A binder for this site on the C-terminal domain-containing protein of the bacterial transcriptional coactivator p15 (PC4) type faces a chemically mixed surface, where acidic side chains that are costly to strip of water lie among hydrophobic groups on strands and loops. The binder examined here is an antibody Fv. All structures and binding effects described are computed, and none is an experimental measurement.

Target sequence: MAQLNFNIEDICGTLSENKDGWRKELTYISWNNRAAKFDLRSWDPDYQAMTKGITLTKDELIKLKEILNEMDFDKY

Starting Fv: VH: QVQLVQSGAEVKKPGSSVKVSCKASGGKFKVYSISWVRQAPGQGLEYLGYIQMLRGFARYNQKFKGRVTITADKSTSTAYMELSSLRSEDTAVYYCARQDRITAVGPSLDYWGQGTMVTVSS VL: DVVMTQSPLSLPVTLGQPASISCRSSQSVLFNNGENLLYWFQQRPGQSPRRLIYKASNRDSGVPDRFSGSGSGTDFTLKISRVEAEDVGVYYCMQALERLPTFGQGTKLEIK

Backbone model:
């Protein structure tokens, strides 16, 4: 039965870490030997377990950067 | 090209500690792990543990629980293995080995260092 | 623990003849994606180990095509179609399905 495998090629950054050592991270990751894409999810300290996440293309990530650069976080 | 260069041979007395270094260079992946494997004279290969270099998370073979410490200095791309309470049976060549990326499974040991002879004698 | 058992442990071979080394695991090393996480290493006298075969059957770059790996699940074979003098050394299989891999005992290949 085929199941999800992964190859994390880069850990681009960590957004947060909880007290159990789980990290919410932006990674560059290949799923099932496919071309790597960007991904946001939480991982345990040894990358054995993960939360649900979202995959972003490079263009989507660039767009997200533009949106964030125009935001005024003090308004929220 | 990935290279792993280890520190030089050591002669130690029983009850002391040894710390072996492994400096990684080259390769296209910033995310990798360093494993430690030893080989007693005339014997096979024995896996000690690994460290994920970026995060510093280490996992150990339970046979060596309490005696082996694996650490990393990511600013110098250097992993360290320290073995304490040395005994004569710890006499071996100690190798580091590297796997690029983080995967769902154990390390594939793609690249190997030259080995470090550690001799424990009274 | 997954136990890896190699046979034979000593393998004298005439130059130019084939050689075959068996590796058996106590449990399947087949990962859920269909890949067998079984690896072969060569250690020439006085040298560090070098990986020859990854994921049961794939040769590493620079490994001569006289080396081939086969098998699935629990039974694996490394073959050398025509043994050369440079092939002298000890050959190890290794499983990496688990986070901490385990090695076979090694097979010493010698020219007789």
């Amino acid at each position: 039965m085929a199941q999800l495998n992964f190859n994390i090629e880069d850990i681009c950054g960590t957004l947060s870490e909880n007290k159990d050592g789980w990290r919410k991270e932006l990674t560059y990751i290949s799923w099932n030997n496919r071309a790597a894409k960007f991904d946001l999810r939480s991982w345990d300290p040894d990358y054995q377990a993960m939360t649900k996440g979202i995959t972003l293309t490079k263009d989507e990530l660039i767009k997200l950067k533009e949106i964030l650069n125009e935001m005024d976080f003090d308004k929220y | 090209q990935v290279q792993l260069v280890q520190s030089g041979a050591e002669v130690k007395k029983p009850g002391s500690s040894v710390k072996v270094s492994c400096k990684a260079s080259g390769g296209k992946f910033k995310v990798y792990s360093i494993s430690w494997v030893r080989q007693a004279p005339g014997q096979g290969l024995e896996y000690l543990g690994y460290i994920q270099m970026l995060r510093g998370f280490a996992r150990y073979n339970q046979k060596f629980k309490g005696r082996v410490t694996i650490t990393a200095d990511k600013s110098t791309s250097t992993a360290y293995m320290e073995l304490s309470s040395l005994r004569s049976e710890d006499t071996a060549v100690y190798y580091c080995a590297r796997q690029d990326r983080i995967t769902a499974v154990g390390p594939s040991l793609d690249y190997w260092g030259q080995g470090t002879m550690v001799t424990v004698s009274s | 623990d997954v136990v890896m058992t190699q046979s034979p442990l000593s393998l004298p071979v005439t130059l130019g003849q084939p050689a075959s080394i068996s590796c058996r695991s106590s449990q399947s090393v087949l990962f859920n994606n269909g890949e067998n996480l079984l690896y072969w290493f060569q250690q020439r006298p006085g040298q560090s180990p070098r990986r020859l075969i990854y994921k049961a059957s794939n040769r590493d770059s620079g490994v001569p095509d006289r080396f081939s790996g086969s098998g699935s699940g629990t039974d694996f074979t490394l073959k050398i179609s025509r043994v050369e003098a440079e092939d002298v050394g000890v050959y190890y299989c290794m499983q990496a399905l688990e986070r901490l891999p385990t090695f076979g005992q090694g097979t010493k290949l010698e020219i007789k």

Numbering is sequential along each chain and follows no antibody scheme. The prefixes H: and L: mark the binder's heavy and light chains, and unprefixed residues belong to the target. Each step is made on, and compared with, the current lead, initially the starting Fv.

In the first step, H:Phe29Asp is strongly disfavored by the calculation. The phenylalanine in CDR-H1 rests against Glu9, whereas the aspartate variant cannot be placed reliably on the target. Loss of the ring and repulsion from Glu9 are both plausible causes.

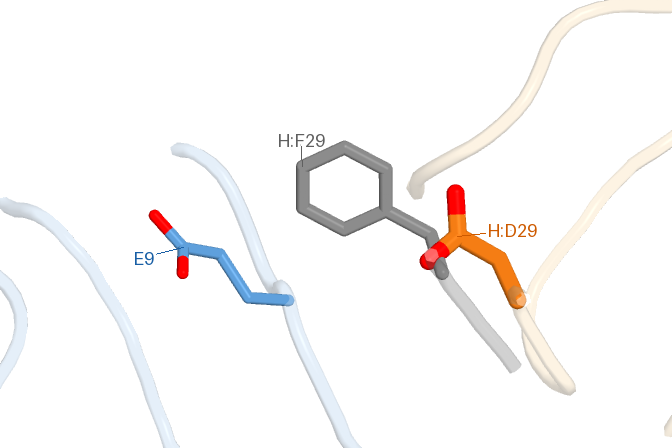
H:Phe29Asp near Glu9, with the old side chain gray, the new one orange and target residues blue. Throughout, dashed lines are the polar contacts of just the one model drawn; the text follows the consensus of the predictions, so the two can differ.

H:Tyr50Phe/L:Asn32Arg leaves predicted affinity essentially unchanged and is not retained. Removing the hydroxyl in CDR-H2 costs a hydrogen bond to Asp46, while the arginine in CDR-L1 keeps the contact with Gln3 and bonds to the Ala2 backbone. These effects may cancel, or both may be small.

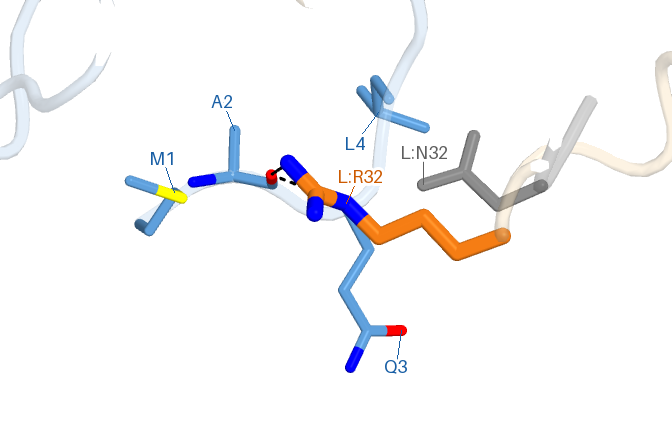
L:Asn32Arg beside Met1, Ala2, Gln3 and Leu4.

With H:Leu54Tyr, the modelled interface improves, and the variant becomes the current lead. This CDR-H2 tyrosine preserves the leucine's contact with Ile11 and adds a hydrogen bond to Thr14. Its neighbor H:Arg55 leaves Thr14 and Glu25 to form a salt bridge with Glu17, bond to the Gly21 backbone and touch Pro45. The gain could come from the tyrosine itself, the redirected arginine or both.

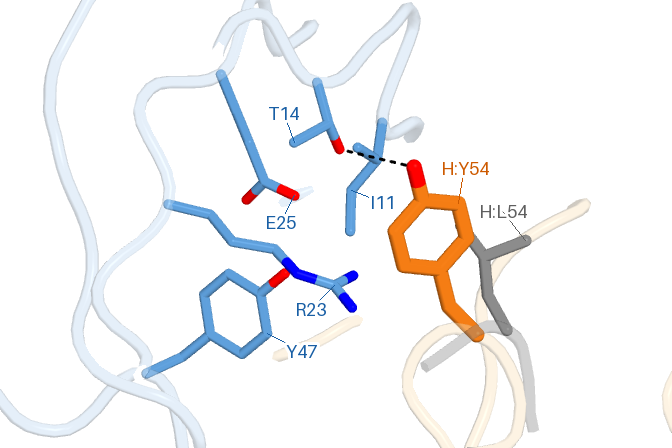
H:Leu54Tyr with Ile11, Thr14, Arg23, Glu25 and Tyr47.

H:Val31Ile/H:Tyr54Leu gives much lower predicted affinity. Restoring leucine removes the tyrosine's bond to Thr14 and returns H:Arg55 to its earlier partners. In CDR-H1, isoleucine keeps the valine's contacts with Asp10 and Ile11, but neither it nor H:Phe29 now reaches Glu9. The reversal probably explains part of the loss, leaving the isoleucine's share uncertain.

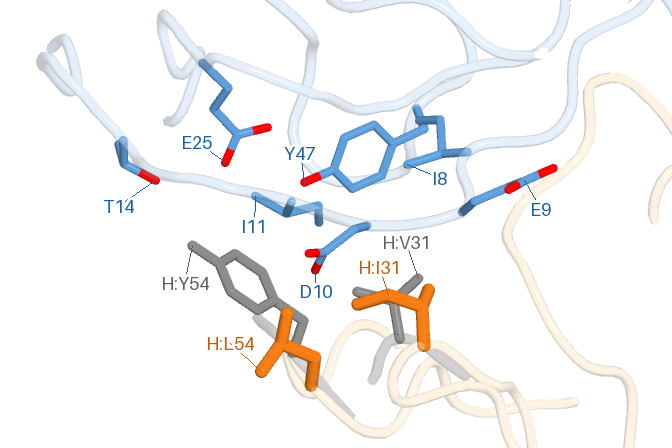
H:Val31Ile/H:Tyr54Leu near Glu9, Asp10, Ile11 and Thr14.

For H:Ile102Trp/L:Asn32Ser/L:Glu35His, the modelled interface deteriorates sharply, and no dependable binding geometry emerges. In the current lead, H:Ile102 of CDR-H3 pairs its backbone with Ile8 and fits against Ile8 and Tyr47. L:Asn32 contacts Ala2 and Gln3, and L:Glu35 bonds to Asn33. Tryptophan may be too bulky here, although the light-chain mutations could also contribute.

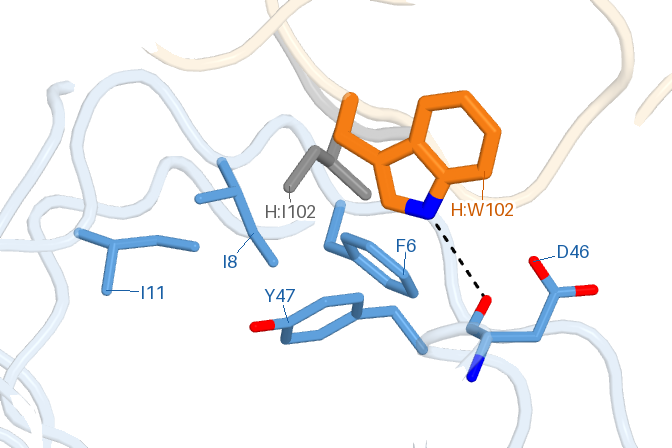
H:Ile102Trp among Phe6, Ile8, Ile11 and Tyr47.

H:Ala104Leu is heavily disfavored by the calculation. This CDR-H3 alanine lies against Phe6 and bonds through its backbone to Gln3. Leucine retains Phe6 and reaches Gln48, but the Gln3 bond disappears, as do the contacts of H:Phe29 and H:Arg101 with Glu9. Despite new contacts elsewhere, the larger side chain appears to unseat the surrounding loops.

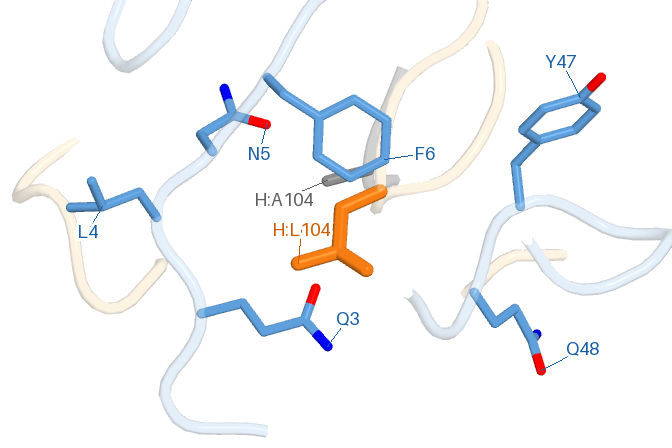
H:Ala104Leu with Gln3, Phe6, Tyr47 and Gln48.

After H:Tyr54Phe/H:Ile102Met/L:Arg99Ser, predicted affinity is far lower. Methionine reproduces the isoleucine's contacts, but phenylalanine cannot bond to Thr14, and H:Arg55 lets go of Glu17 and Gly21. In CDR-L3, serine gives up the arginine's salt bridge to Asp46, its bonds to the Asp46 and Tyr47 backbones and its contact with Gln48. These largely polar losses are a likely explanation, though no mutation is isolated.

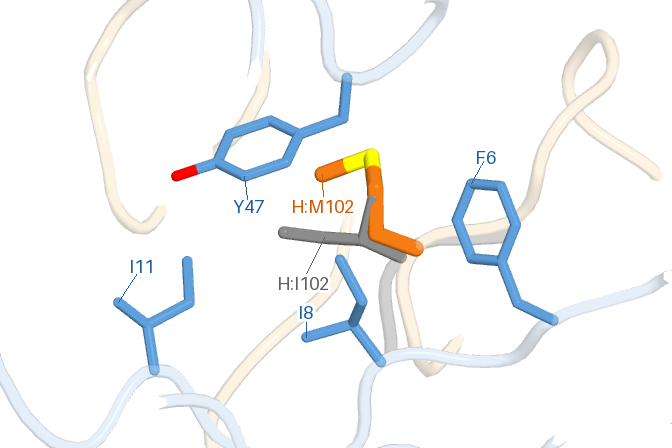
H:Ile102Met beside Phe6, Ile8, Ile11 and Tyr47.

L:Asn32Leu is roughly neutral in the calculation, so the current lead stands. Asparagine touches Ala2 and bonds to the Gln3 backbone, whereas leucine simply leans on Gln3. This position near the target's N-terminus seems to tolerate varied chemistry.

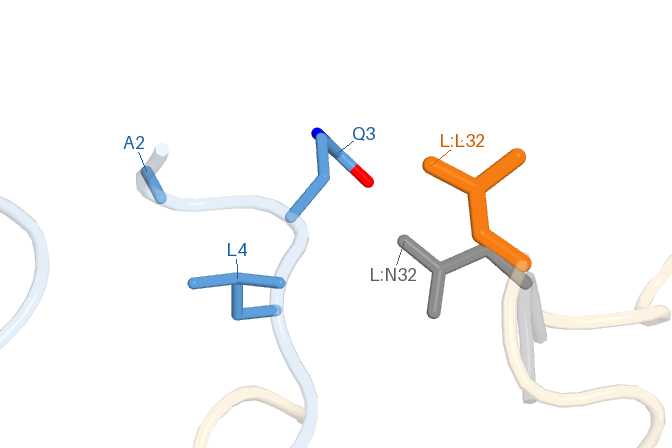
L:Asn32Leu next to Ala2, Gln3 and Leu4.

With H:Val31Ser/H:Arg55Glu/H:Ala104Glu, the modelled interface deteriorates severely, and the binder's placement becomes uncertain. Serine offers less nonpolar surface where valine covered Glu9 through Ile11. One glutamate reverses the charge that paired with Glu17, and the other puts a carboxylate where alanine met Phe6. Added negative charge plausibly suits this acidic site poorly.

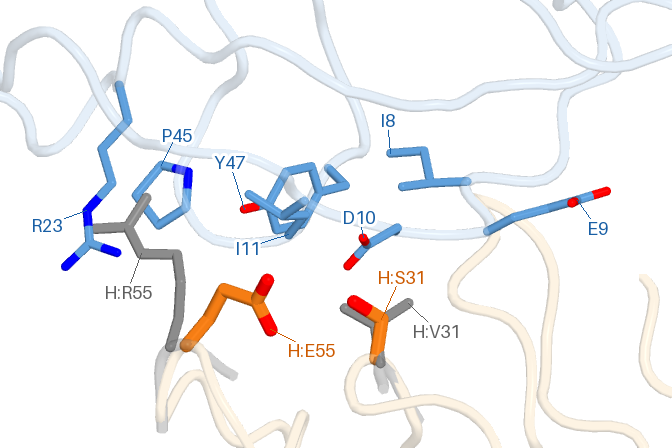
H:Arg55Glu/H:Val31Ser laid onto the earlier design's pose, near Glu9, Asp10, Ile11, Arg23 and Pro45.

L:Phe31Thr lowers predicted affinity. The CDR-L1 ring lies against Asn5, while threonine makes no lasting contact with the target. The shorter side chain probably cannot span the gap.

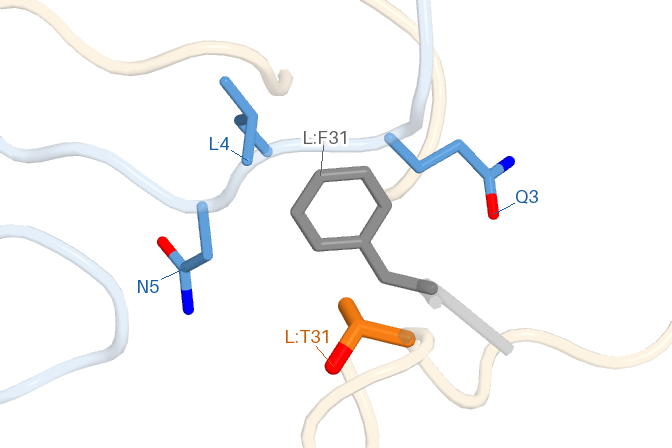
L:Phe31Thr near Gln3, Leu4 and Asn5.

H:Asp100Asn/H:Asp110Pro/L:Val29Leu makes no appreciable difference to the modelled interface and is set aside. None of these CDR-H3 and CDR-L1 positions engages the target consistently, before or after mutation. Removing negative charge away from the contact surface brings no evident benefit in this combination.

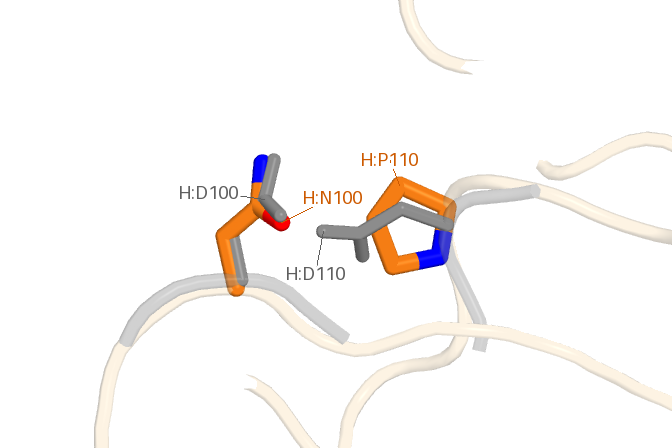
H:Asp100Asn/H:Asp110Pro, with no target residue close enough to be drawn.

H:Lys30Arg/H:Gln52Leu is favored by the calculation, and both mutations pass into the current lead. Lysine in CDR-H1 only grazes Glu9 and Asp10, whereas arginine forms a salt bridge with Asp10. In CDR-H2, leucine replaces a disengaged glutamine and settles against Asp46 and Tyr47. Charge pairing and added nonpolar contact may both help, but their shares are not separable.

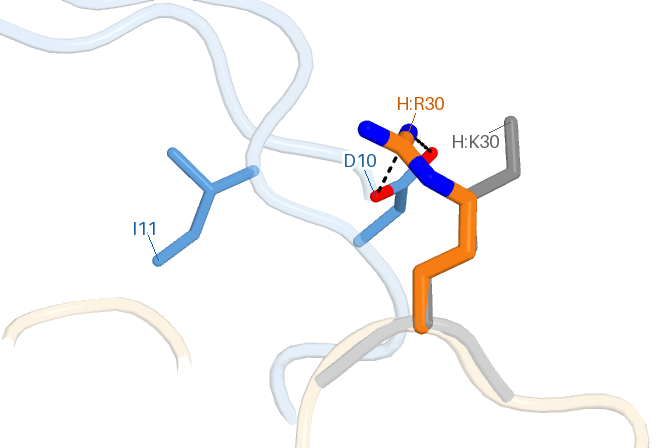
H:Lys30Arg beside Asp10 and Ile11.

For H:Tyr50Leu/L:Asn32His/L:Asn33Gln, predicted affinity is higher, and all three mutations are carried forward. L:His32 turns a glancing contact into a bond with the Gln3 backbone and also touches Asn5. Where L:Asn33 only rested on Asn5, the longer glutamine hydrogen-bonds to the target's Asn5, Asn33 and Asn32 backbone. H:Ala104 also gains backbone pairing with Phe6. Together these additions apparently outweigh the losses, which include the bond from H:Tyr50 to Asp46.

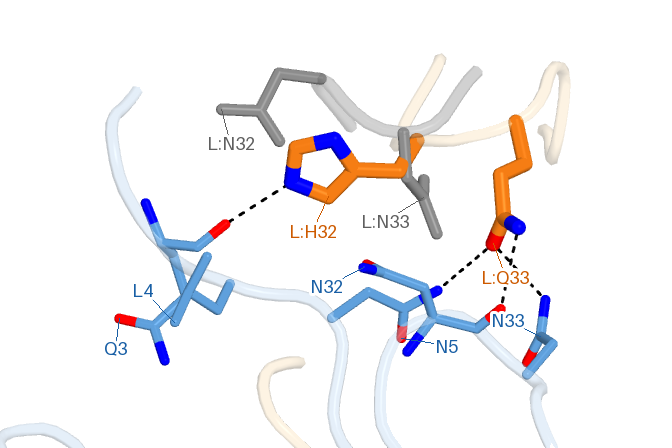
L:Asn33Gln/L:Asn32His with the target's Gln3, Asn5, Asn32 and Asn33.

H:Tyr54Trp/H:Phe57Trp/H:Arg59Asp makes the modelled interface deteriorate greatly. The CDR-H2 tryptophans preserve the existing contacts, H:Trp54 with Ile11 and H:Trp57 with Pro45 and Asp46. Aspartate, however, forfeits the salt bridge between H:Arg59 and Asp46. The charge reversal is the most visible suspect, though the larger rings may carry their own cost.

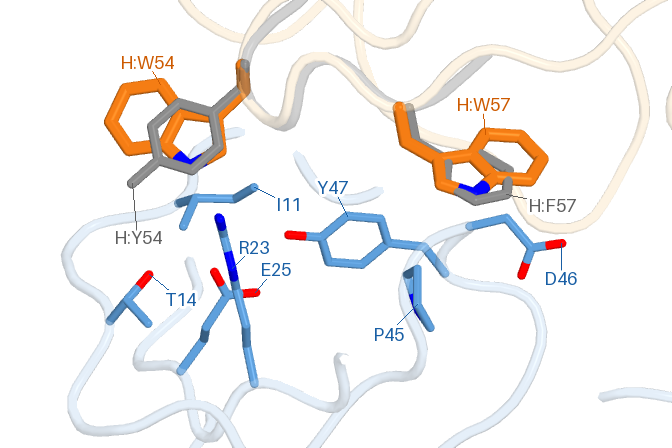
H:Tyr54Trp/H:Phe57Trp near Ile11, Thr14, Pro45 and Asp46.

H:Arg55Gln/L:His32Lys/L:Glu35Val is disfavored by the calculation. Glutamine exchanges the arginine's links to Glu17 and Gly21 for hydrogen bonds to Arg23, Glu25 and Tyr47. Lysine keeps the Gln3 backbone bond but leaves Asn5, valine loses the bond to Asn33, and L:Gln33 no longer bonds to Asn32 or Asn33. The penalty could arise in either chain.

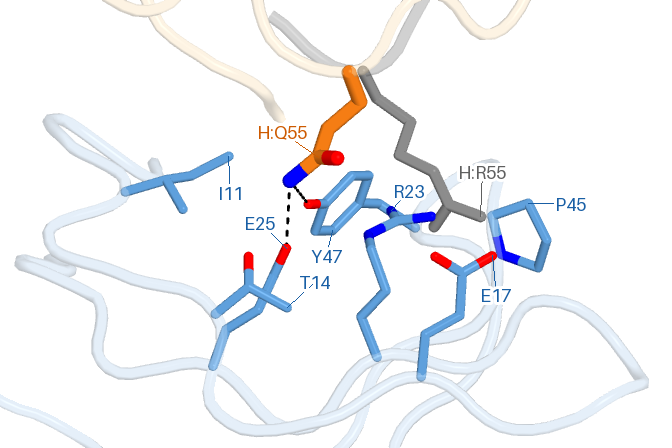
H:Arg55Gln among Glu17, Arg23, Glu25 and Tyr47.

With H:Arg55Phe, predicted affinity is much lower. The arginine's interactions with Glu17, Gly21, Arg23, Pro45 and Tyr47 vanish, and the ring instead meets Phe6, Asn7 and Ile8, implying a shifted binding mode. L:Gln33 also loses its bond to Asn5. This single mutation suggests that arginine helps fix the binder's orientation, despite lying near the like-charged Arg23.

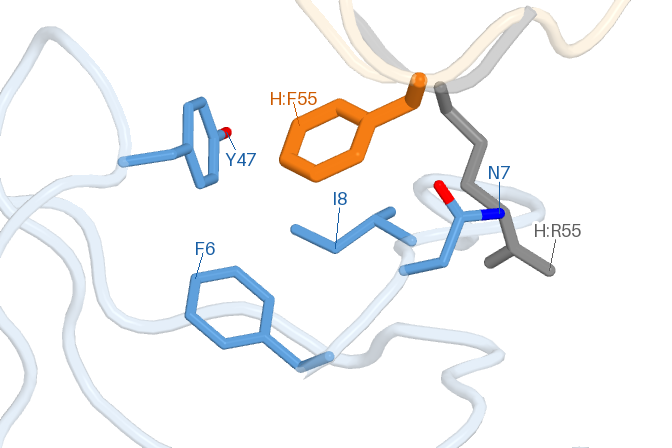
H:Arg55Phe with the old binder laid onto the new pose, beside Phe6, Asn7, Ile8 and Tyr47.

H:Arg55Glu/H:Ala104Val/L:Arg99Leu is strongly disfavored by the calculation. Glutamate loses the Glu17 salt bridge and approaches the similarly charged Glu25. Valine still touches Gln3 and Phe6 but lacks the backbone pairing, and leucine keeps Gln48 while surrendering both bonds to Asp46. Each mutation removes a polar interaction, so all three may contribute.

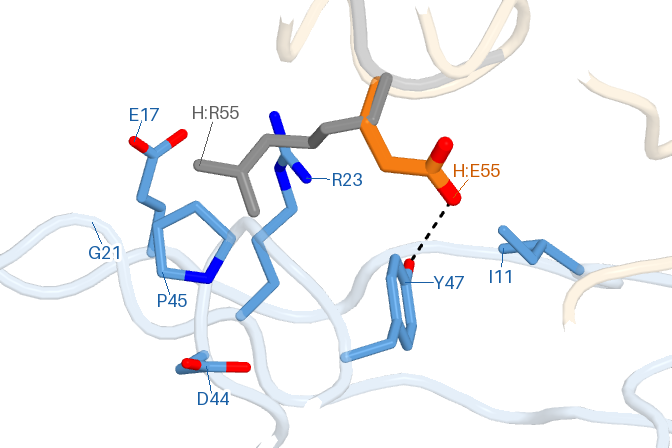
H:Arg55Glu near Glu17, Gly21, Arg23 and Tyr47.

The best design of the series carries H:Lys30Arg/H:Tyr50Leu/H:Gln52Leu/H:Leu54Tyr/L:Asn32His/L:Asn33Gln. Its predicted affinity is far higher than that of the starting Fv, and its interface is modelled with confidence.

Final Fv: VH: QVQLVQSGAEVKKPGSSVKVSCKASGGKFRVYSISWVRQAPGQGLEYLGLILMYRGFARYNQKFKGRVTITADKSTSTAYMELSSLRSEDTAVYYCARQDRITAVGPSLDYWGQGTMVTVSS VL: DVVMTQSPLSLPVTLGQPASISCRSSQSVLFHQGENLLYWFQQRPGQSPRRLIYKASNRDSGVPDRFSGSGSGTDFTLKISRVEAEDVGVYYCMQALERLPTFGQGTKLEIK

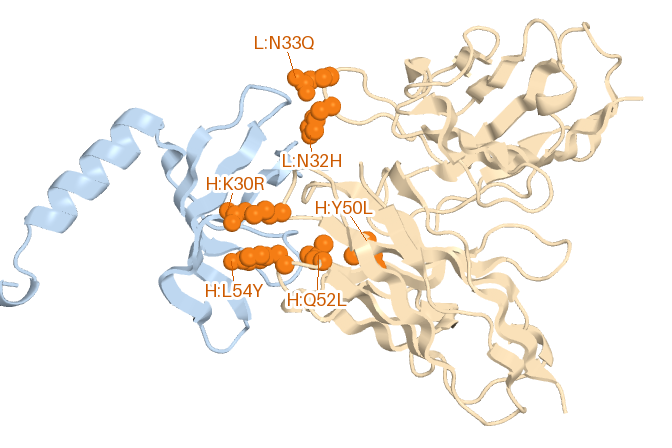
The whole final complex, with the target pale blue, the binder pale orange and side chains that differ from the start as orange spheres.

Overall, the predictions favor a binder that meets this target's carboxylates with arginines: H:Arg30 at Asp10, H:Arg55 at Glu17, H:Arg101 at Glu9, and H:Arg59 and L:Arg99 at Asp46. Of these, only H:Arg55 is tested by a single mutation. Along the strand from Phe6 to Ile8, the favored arrangement is backbone pairing with CDR-H3, with hydrophobic H:Ile102 and small H:Ala104.

Single mutations also support the aromatic rings of H:Phe29 against Glu9, L:Phe31 against Asn5 and H:Tyr54 against Ile11, although the tyrosine's Thr14 bond does not persist in the final model. H:Val31, H:Leu52 and H:Phe57 supply further nonpolar contact, and L:His32 and L:Gln33 add hydrogen bonds, but the evidence for these comes from combined mutations. The calculations argue against placing acidic side chains opposite the target's acids, enlarging H:Ala104, and trading away the salt-bridging arginines or the contacting rings.